User: A tryptophan lies among the strands of this site on a PEP-CTERM sorting domain-containing protein from Massilia. How does my 86-residue minibinder meet it?

Target: MLKKLLCGAAMMACAMSAHAEVKVFDFSYQNFFQDYRDVTDILKGQFSVEDKNGDGVYGASELIAFKFVNHSYAPCANESGDNETSCSINSFSYQPGGLLNFSMDKTRRNDWSDTYYTARSGDRYGFTSWSSGGGQPYYTAYLWTENTQFSITAVPEPQTYMMLGAGLLALFGAARRRSASTAKLES

Starting binder: MNKEYLKELPEEELEKIIEALQNGTNVEVQGENIRMQVLVPDPERGDVVVGVRKKGKFIAFELEVDKNEESIEEFLKEVKEQVEKL

Structure prediction before any mutation:
């Protein structure tokens, strides 16, 4: 049992080491103009990159994952109930301490609606929905203004916490096995 | 105005798109094998959302359009290019 746990912990540690080159960032924008009024809504996203050239600038070729307002643009995955989805990553760049730039599109189709998202940093986040039953489409957009505030932070690597947890389990397992071995010998 | 860019639509339906863009209003147009909606969310902005359904397929995209004739012609050309991907 302990050897299997230690092997499992070692494999998890190796996998976590393989992920040490991936960087994850949480970002948000707050304060927009929407539907002819100012709103204080917060639009949140997360992206991950691999730093391939060490120059401290991440481009679209280094982008591994990108989510904005609960929608994934990279990978372009079907979401709950979707029959079909498509995405475009028109541009992406990030320099830590500097500017985040992105332009993304996503289309989703399900049995009830077709939906189109536009995510363009510094410009707009747009949502359009067409019902399969017809009628007027629904449209709204969050527009960037001079009052829109940007925040971004590097996310601590989750593998660090998993490796600590696996290490603690391995230590507890070893201690328990030594105690059990002593008891078995007396039996 | 060069209306040949969108051959899938009758001329009167194409004129509705042009008028809608000039007036900053939404429009739905239809041809024999195509249905198209052009949305102008804010008449003071140039952002236009287009949804196209043709032969059971759907695409959507966003373009910037000014109310002048040259910009509208470029819009119609880009719409044609997107529709041809269907």

Reply: That is the target's W130, and the binder lays a sheet over it, including Q37, L39, V49 and F58. Nearby, binder D47 and E62 pair with target arginines, and binder R53 with target D114. All structures and binding changes here are computed, and none is confirmed by measurement.

User: Evaluate the effect of Q37S, R45E, K57M and F58L on affinity.

Reply: Predicted affinity falls sharply. In the starting binder, Q37 hydrogen-bonds to target W130, R45 pairs with D123, K57 grazes R109, and F58 rests against T107, R109, D114 and W130. The variant cannot be placed reliably, but smaller side chains at 37 and 58 plausibly leave W130 less covered.

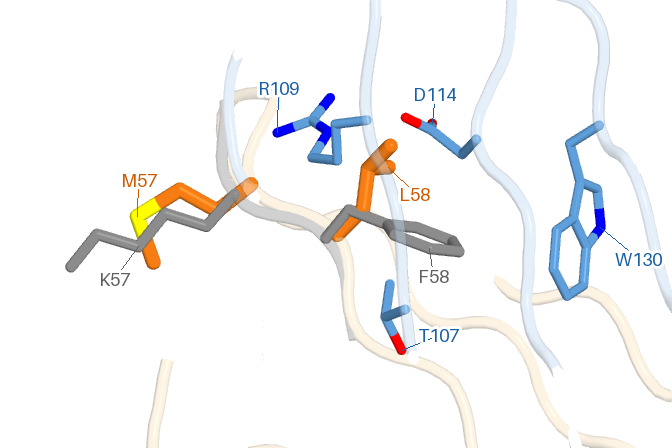
F58L and K57M are overlaid on the earlier pose, with old side chains gray, new ones orange, and target T107, R109, D114 and W130 blue. In every panel, a dashed line is a polar contact in that particular model; the text counts only contacts that most of the models share.

User: Up, down or flat: how does a variant with P43I, V49I, K57E and F58L affect binding?

Reply: Down, the prediction says, and its pose is uncertain. Binder P43 sits in a loop without steady target contact, while V49 touches target Y116, T128 and W130. Losing the F58 ring is again a suspect, though no replacement is isolated.

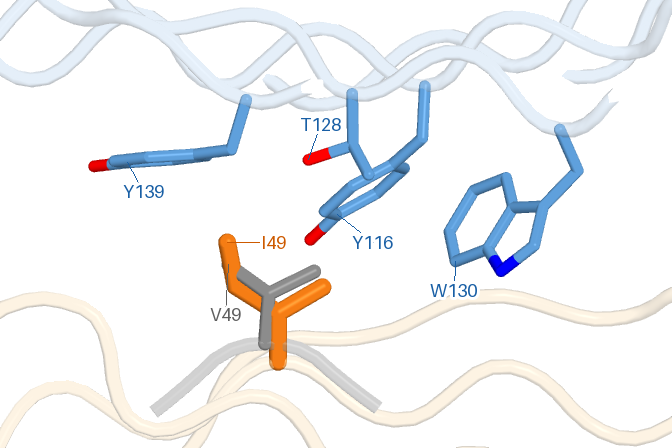
V49I is shown with target Y116, T128, W130 and Y139.

User: Were the binder to carry V49L, K57W, A60I and E62M, how would it fare?

Reply: Likely far worse than the start, with no dependable pose. Binder E62, on the fourth strand, forms salt bridges with target R120 and R124, which methionine cannot do. Binder A60 lies against Y116 and W130, where isoleucine may be too bulky.

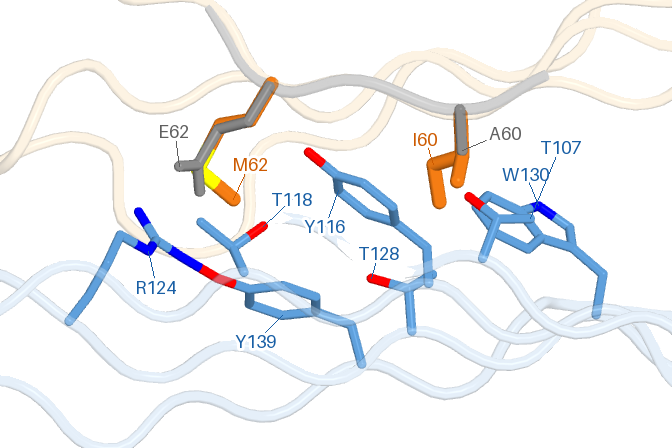
E62M and A60I are overlaid on the earlier pose near target Y116, T118, R124 and W130.

User: If Y5S, F58P and E62D were made, would binding suffer?

Reply: Yes, predicted binding suffers badly. Binder Y5 has no steady target contact. The new contacts are unknown, but proline at 58 removes the aromatic ring and may distort the fourth strand, while aspartate shortens the reach from 62 toward the target's arginines.

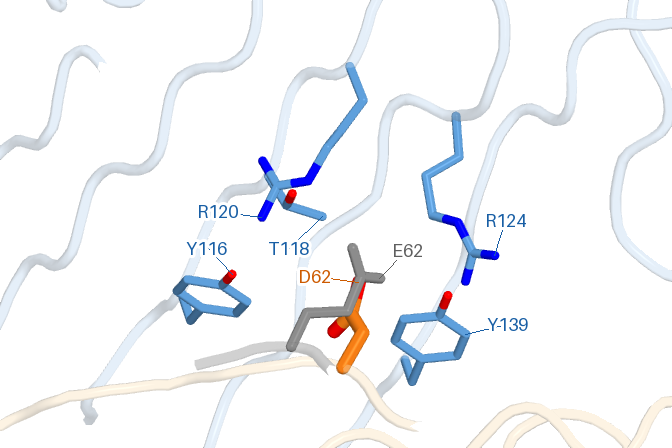
E62D is shown with target Y116, T118, R120 and R124.

User: Before I order D47Q, K57W, F58Y and E62W, do they hurt binding?

Reply: Yes, a large loss is predicted, and no clear pose emerges. Binder D47 pairs with target R124, and E62 with both R120 and R124. Removing both acids probably leaves that positive patch without partners, though the other replacements may contribute.

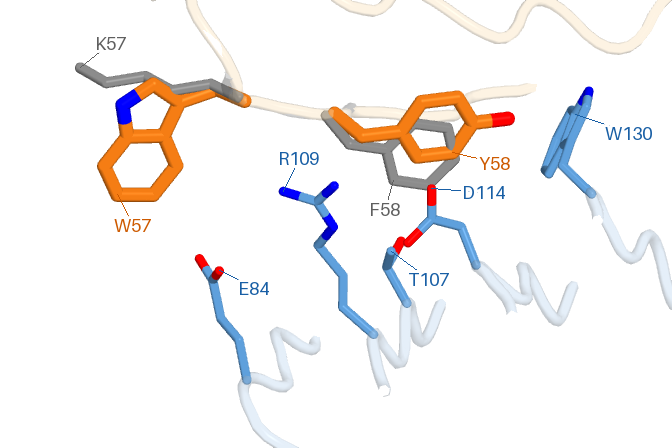
F58Y and K57W are overlaid on the earlier pose near target E84, R109, D114 and W130.

User: Is the combination Q37G, R45Y, F61P and K77E deleterious?

Reply: Yes, severely so in the prediction, which leaves the starting binder as the best design so far. The variant has no trustworthy pose. It lacks the side chains that bond to target W130 and D123, and proline at 61 could disturb the neighbouring backbone hydrogen bond from binder E62 to target Y116. Binder K77, in a helix, makes no steady contact.

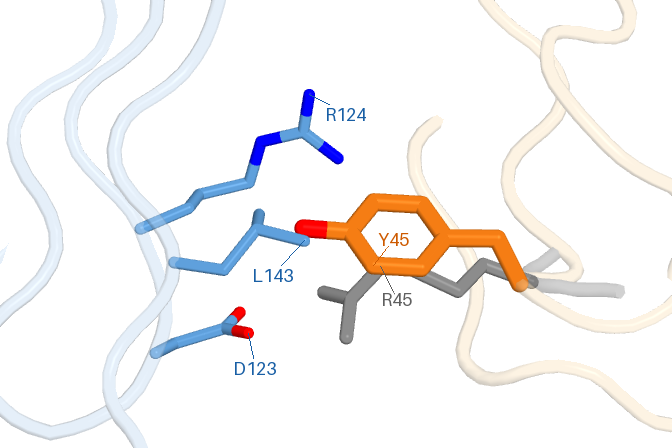
R45Y is overlaid on the earlier pose beside target D123, R124 and L143.

User: Evaluate the effect of Q37N, P41I, V49I and K57R on affinity.

Reply: Predicted affinity rises greatly, making this the best design so far, and all four replacements carry forward. Binder N37 keeps the hydrogen bond to target W130, and I41 stays against Y139. I49 trades T128 for Y139 while retaining Y116 and W130, so it sits among aromatic rings. R57 gains a salt bridge to target E84, and binder E28 and R35 now hydrogen-bond to the target's loop backbone at G135 and S132.

Better hydrophobic fit and the new polar contacts may share the credit. V49I also appears in an earlier losing variant, so it guarantees nothing alone.

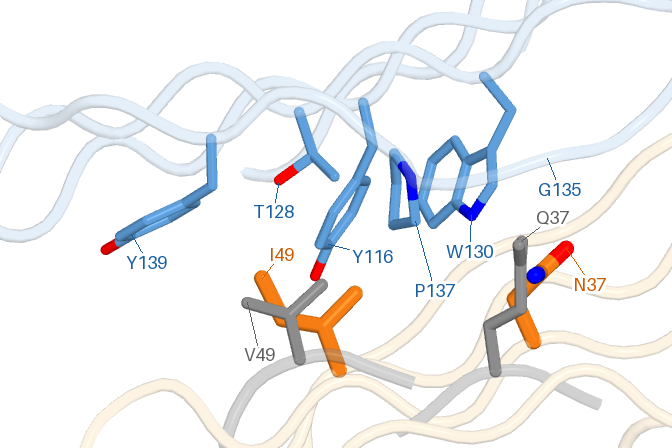
V49I and Q37N are shown with target Y116, T128, W130 and Y139.

User: Up, down or flat: what do N37D, D47E and R53P do to that design?

Reply: Far down in predicted binding, with the placement unresolved. Binder R53 lies against target R109 and pairs with D114. Proline forfeits that salt bridge and may strain the third strand, while N37D would put a charge against W130.

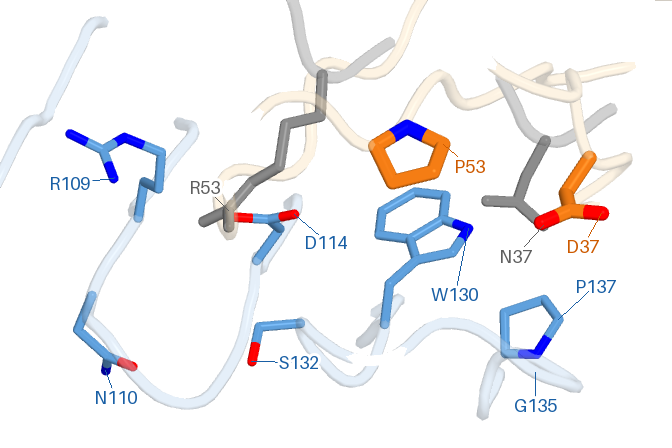
R53P and N37D are overlaid on the earlier pose near target R109, D114 and W130.

User: With D47E, Q82R and V83L, how would the binder fare against the best design so far?

Reply: Likely better, and all three replacements are kept. Binder E47 preserves the salt bridge to target R124, while helix positions 82 and 83 make no steady contact before or after. Binder E62 gains packing against Y116 and T118, and E28 against G134. The longer acid may let the sheet settle, but the contacts do not single out a cause.

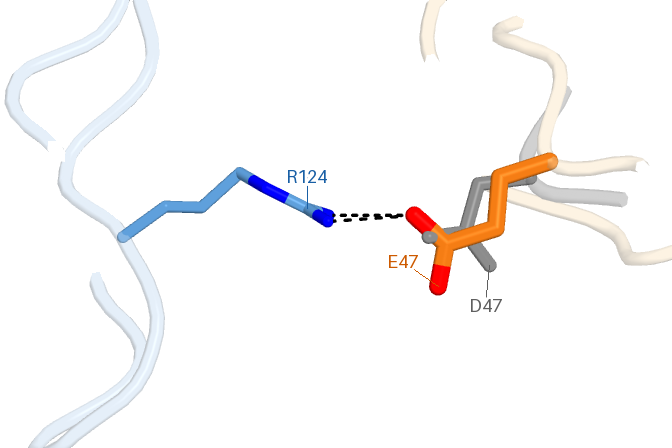
D47E is shown with target R124.

User: If R35L, I41W and F58Y were made, would binding suffer?

Reply: No, it is expected to hold about steady, and the variant is not adopted. Binder L35 leaves the target's S132–G134 loop for W130, and W41 adds R124 to its Y139 contact. Y58 keeps the phenylalanine's packing partners but loses a backbone hydrogen bond to E84. Gains and losses may cancel.

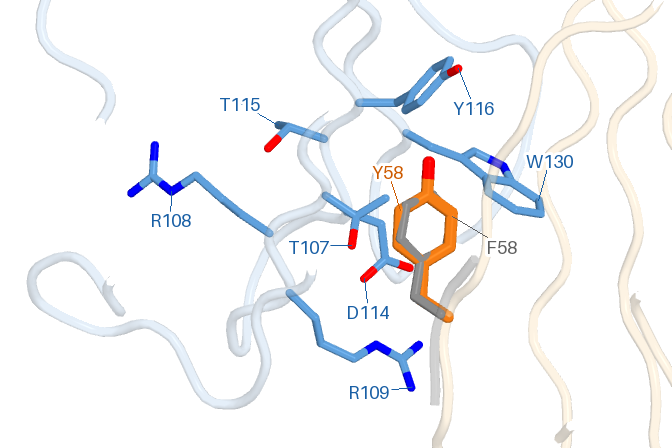
F58Y is shown with target T107, R109, D114 and W130.

User: Before I order L39V, I41V, I49W and R57Y, do they hurt binding?

Reply: Yes, modelled binding drops steeply. Binder V39 loses target P137, and Y57 loses the E84 salt bridge, although V41 retains Y139. W49 spreads onto T118, G126, F127 and T128 but leaves W130. Touching more of the target apparently does not make up for those losses.

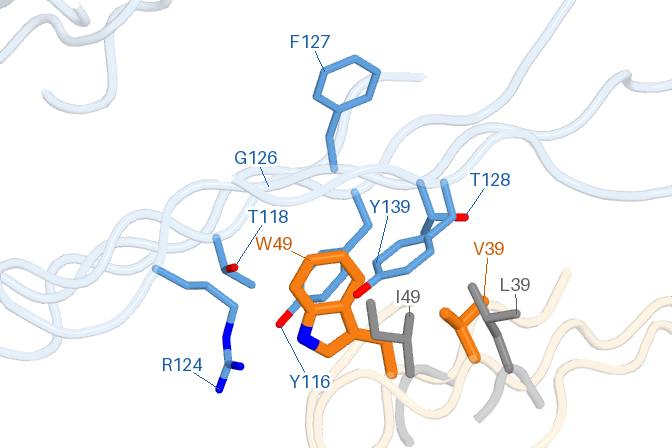
I49W and L39V are shown with target Y116, T118, F127, T128 and Y139.

User: Is the combination I41T, R53G and E62D deleterious?

Reply: Yes, it is predicted to weaken binding. Binder T41 still meets target Y139, but G53 gives up the D114 salt bridge and the hydrogen bond to N110's backbone. D62 keeps R120 yet loses R124 and T118, and sits near the like-charged D105. Both changes plausibly cost electrostatic attraction.

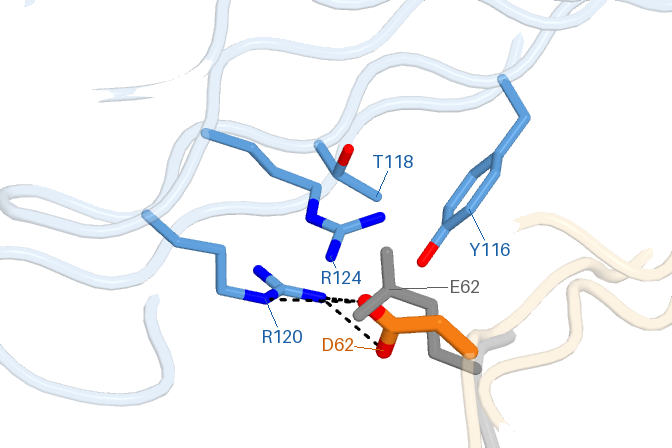
E62D is shown among target Y116, T118, R120 and R124.

User: Evaluate the effect of N2L, N37P, I41L and R57K on affinity.

Reply: Computed affinity decreases greatly, and the variant finds no convincing pose. Binder N2 has no steady contact, whereas N37 touches target W130, I41 touches Y139, and R57 pairs with E84. Proline may disrupt the second strand beside W130. Lysine keeps the charge at 57, but makes no E84 bridge in the starting design.

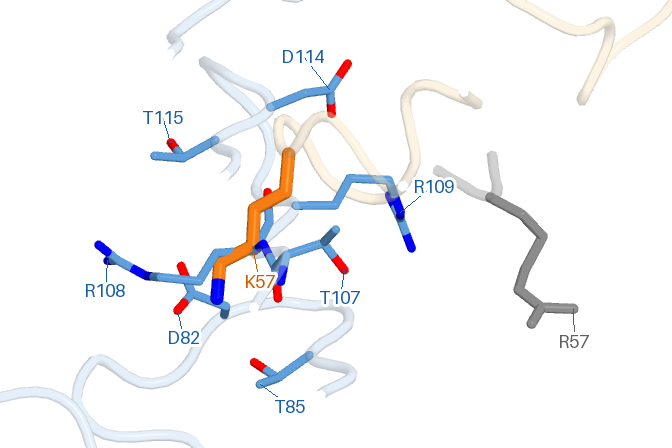
R57K is overlaid on the earlier pose near target D82, T85, R108 and R109.

User: Up, down or flat for E28I, R35A, I49F and E62D?

Reply: Down by a wide predicted margin, with no reliable new contacts to inspect. Binder E28 and R35 lose the side chains that hydrogen-bond to the target's glycine-rich loop. Phenylalanine may crowd the aromatic rings around position 49, and the acid at 62 is again shortened.

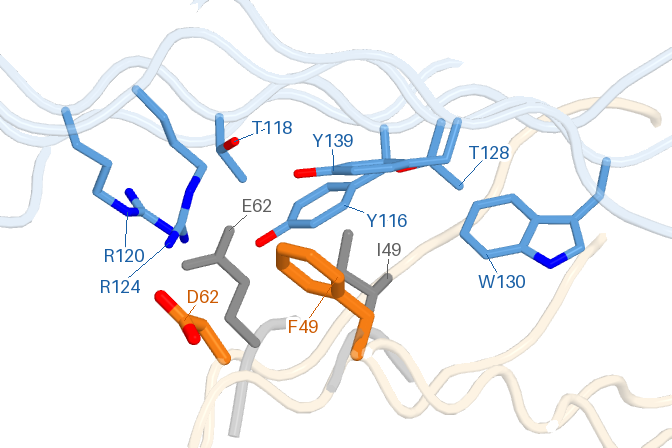
E62D and I49F are overlaid on the earlier pose near target Y116, R120, R124, W130 and Y139.

User: Were the binder to carry I41A, R45E, R57I and F61W, how would it fare?

Reply: Likely far worse than the best design so far, and it is modelled in a different pose. Binder A41 leaves target Y139, E45 only brushes N110, I57 moves to target I42 and K44, and W61 meets target N70. Losing the Y139 packing and E84 bridge together may unseat the earlier arrangement.

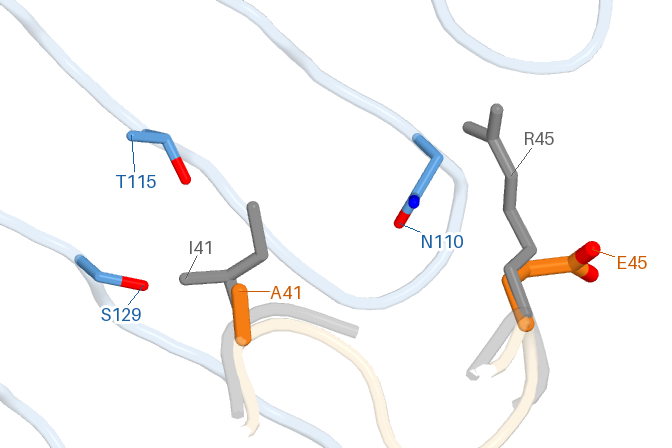
I41A and R45E are shown near target N110, T115 and S129, with the old binder overlaid on the new pose.

User: If I41P, G51P, I59L and F61L were made, would binding suffer?

Reply: No, predicted binding stays about level, and the best design so far stands. Binder P41 retains target Y139, and P51 nestles against W130 and P137, where glycine hardly reaches W130. L59 makes no steady contact, and L61 only skims Y116. The added packing may offset the loop hydrogen bonds lost by binder E28 and R35, so some strand positions seem to accept proline.

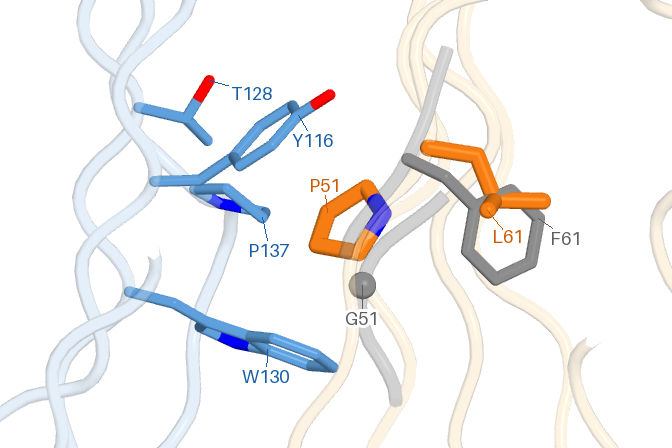
G51P and F61L are shown with target Y116, T128, W130 and P137.

User: Which design is best overall, and what does this target want?

Reply: The best carries Q37N, P41I, D47E, V49I, K57R, Q82R and V83L. It is predicted to bind far better than the start, with a confidently modelled interface.

Its sequence: MNKEYLKELPEEELEKIIEALQNGTNVEVQGENIRMNVLVIDPERGEVIVGVRKKGRFIAFELEVDKNEESIEEFLKEVKERLEKL

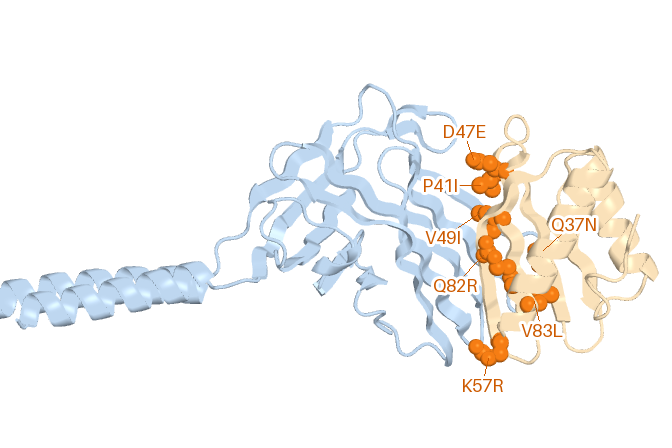
The whole final complex is shown with the target pale blue, the binder pale orange, and side chains that differ from the start as orange spheres.

Because the replacements come in groups, preferences at single positions are inferences. The predictions favor a sheet covering target Y116, W130 and Y139, with isoleucine at binder position 49, asparagine at 37, leucine at 39, a small residue at 60 and an aromatic ring at 58. Position 41 appears to accept varied shapes against Y139.

Around that core, they favor long, complementary charges: binder E47 and E62 for the target's R120 and R124 patch, R53 for D114, and R57 for E84. Binder E28 and R35 add hydrogen bonds to the target's loop, though these seem exchangeable for packing. The predictions argue against shortening or neutralizing E62, removing the arginine at 53 or 57, putting an aromatic ring at 49, losing the ring at 58, or placing proline at 37, 53, 58 or 61.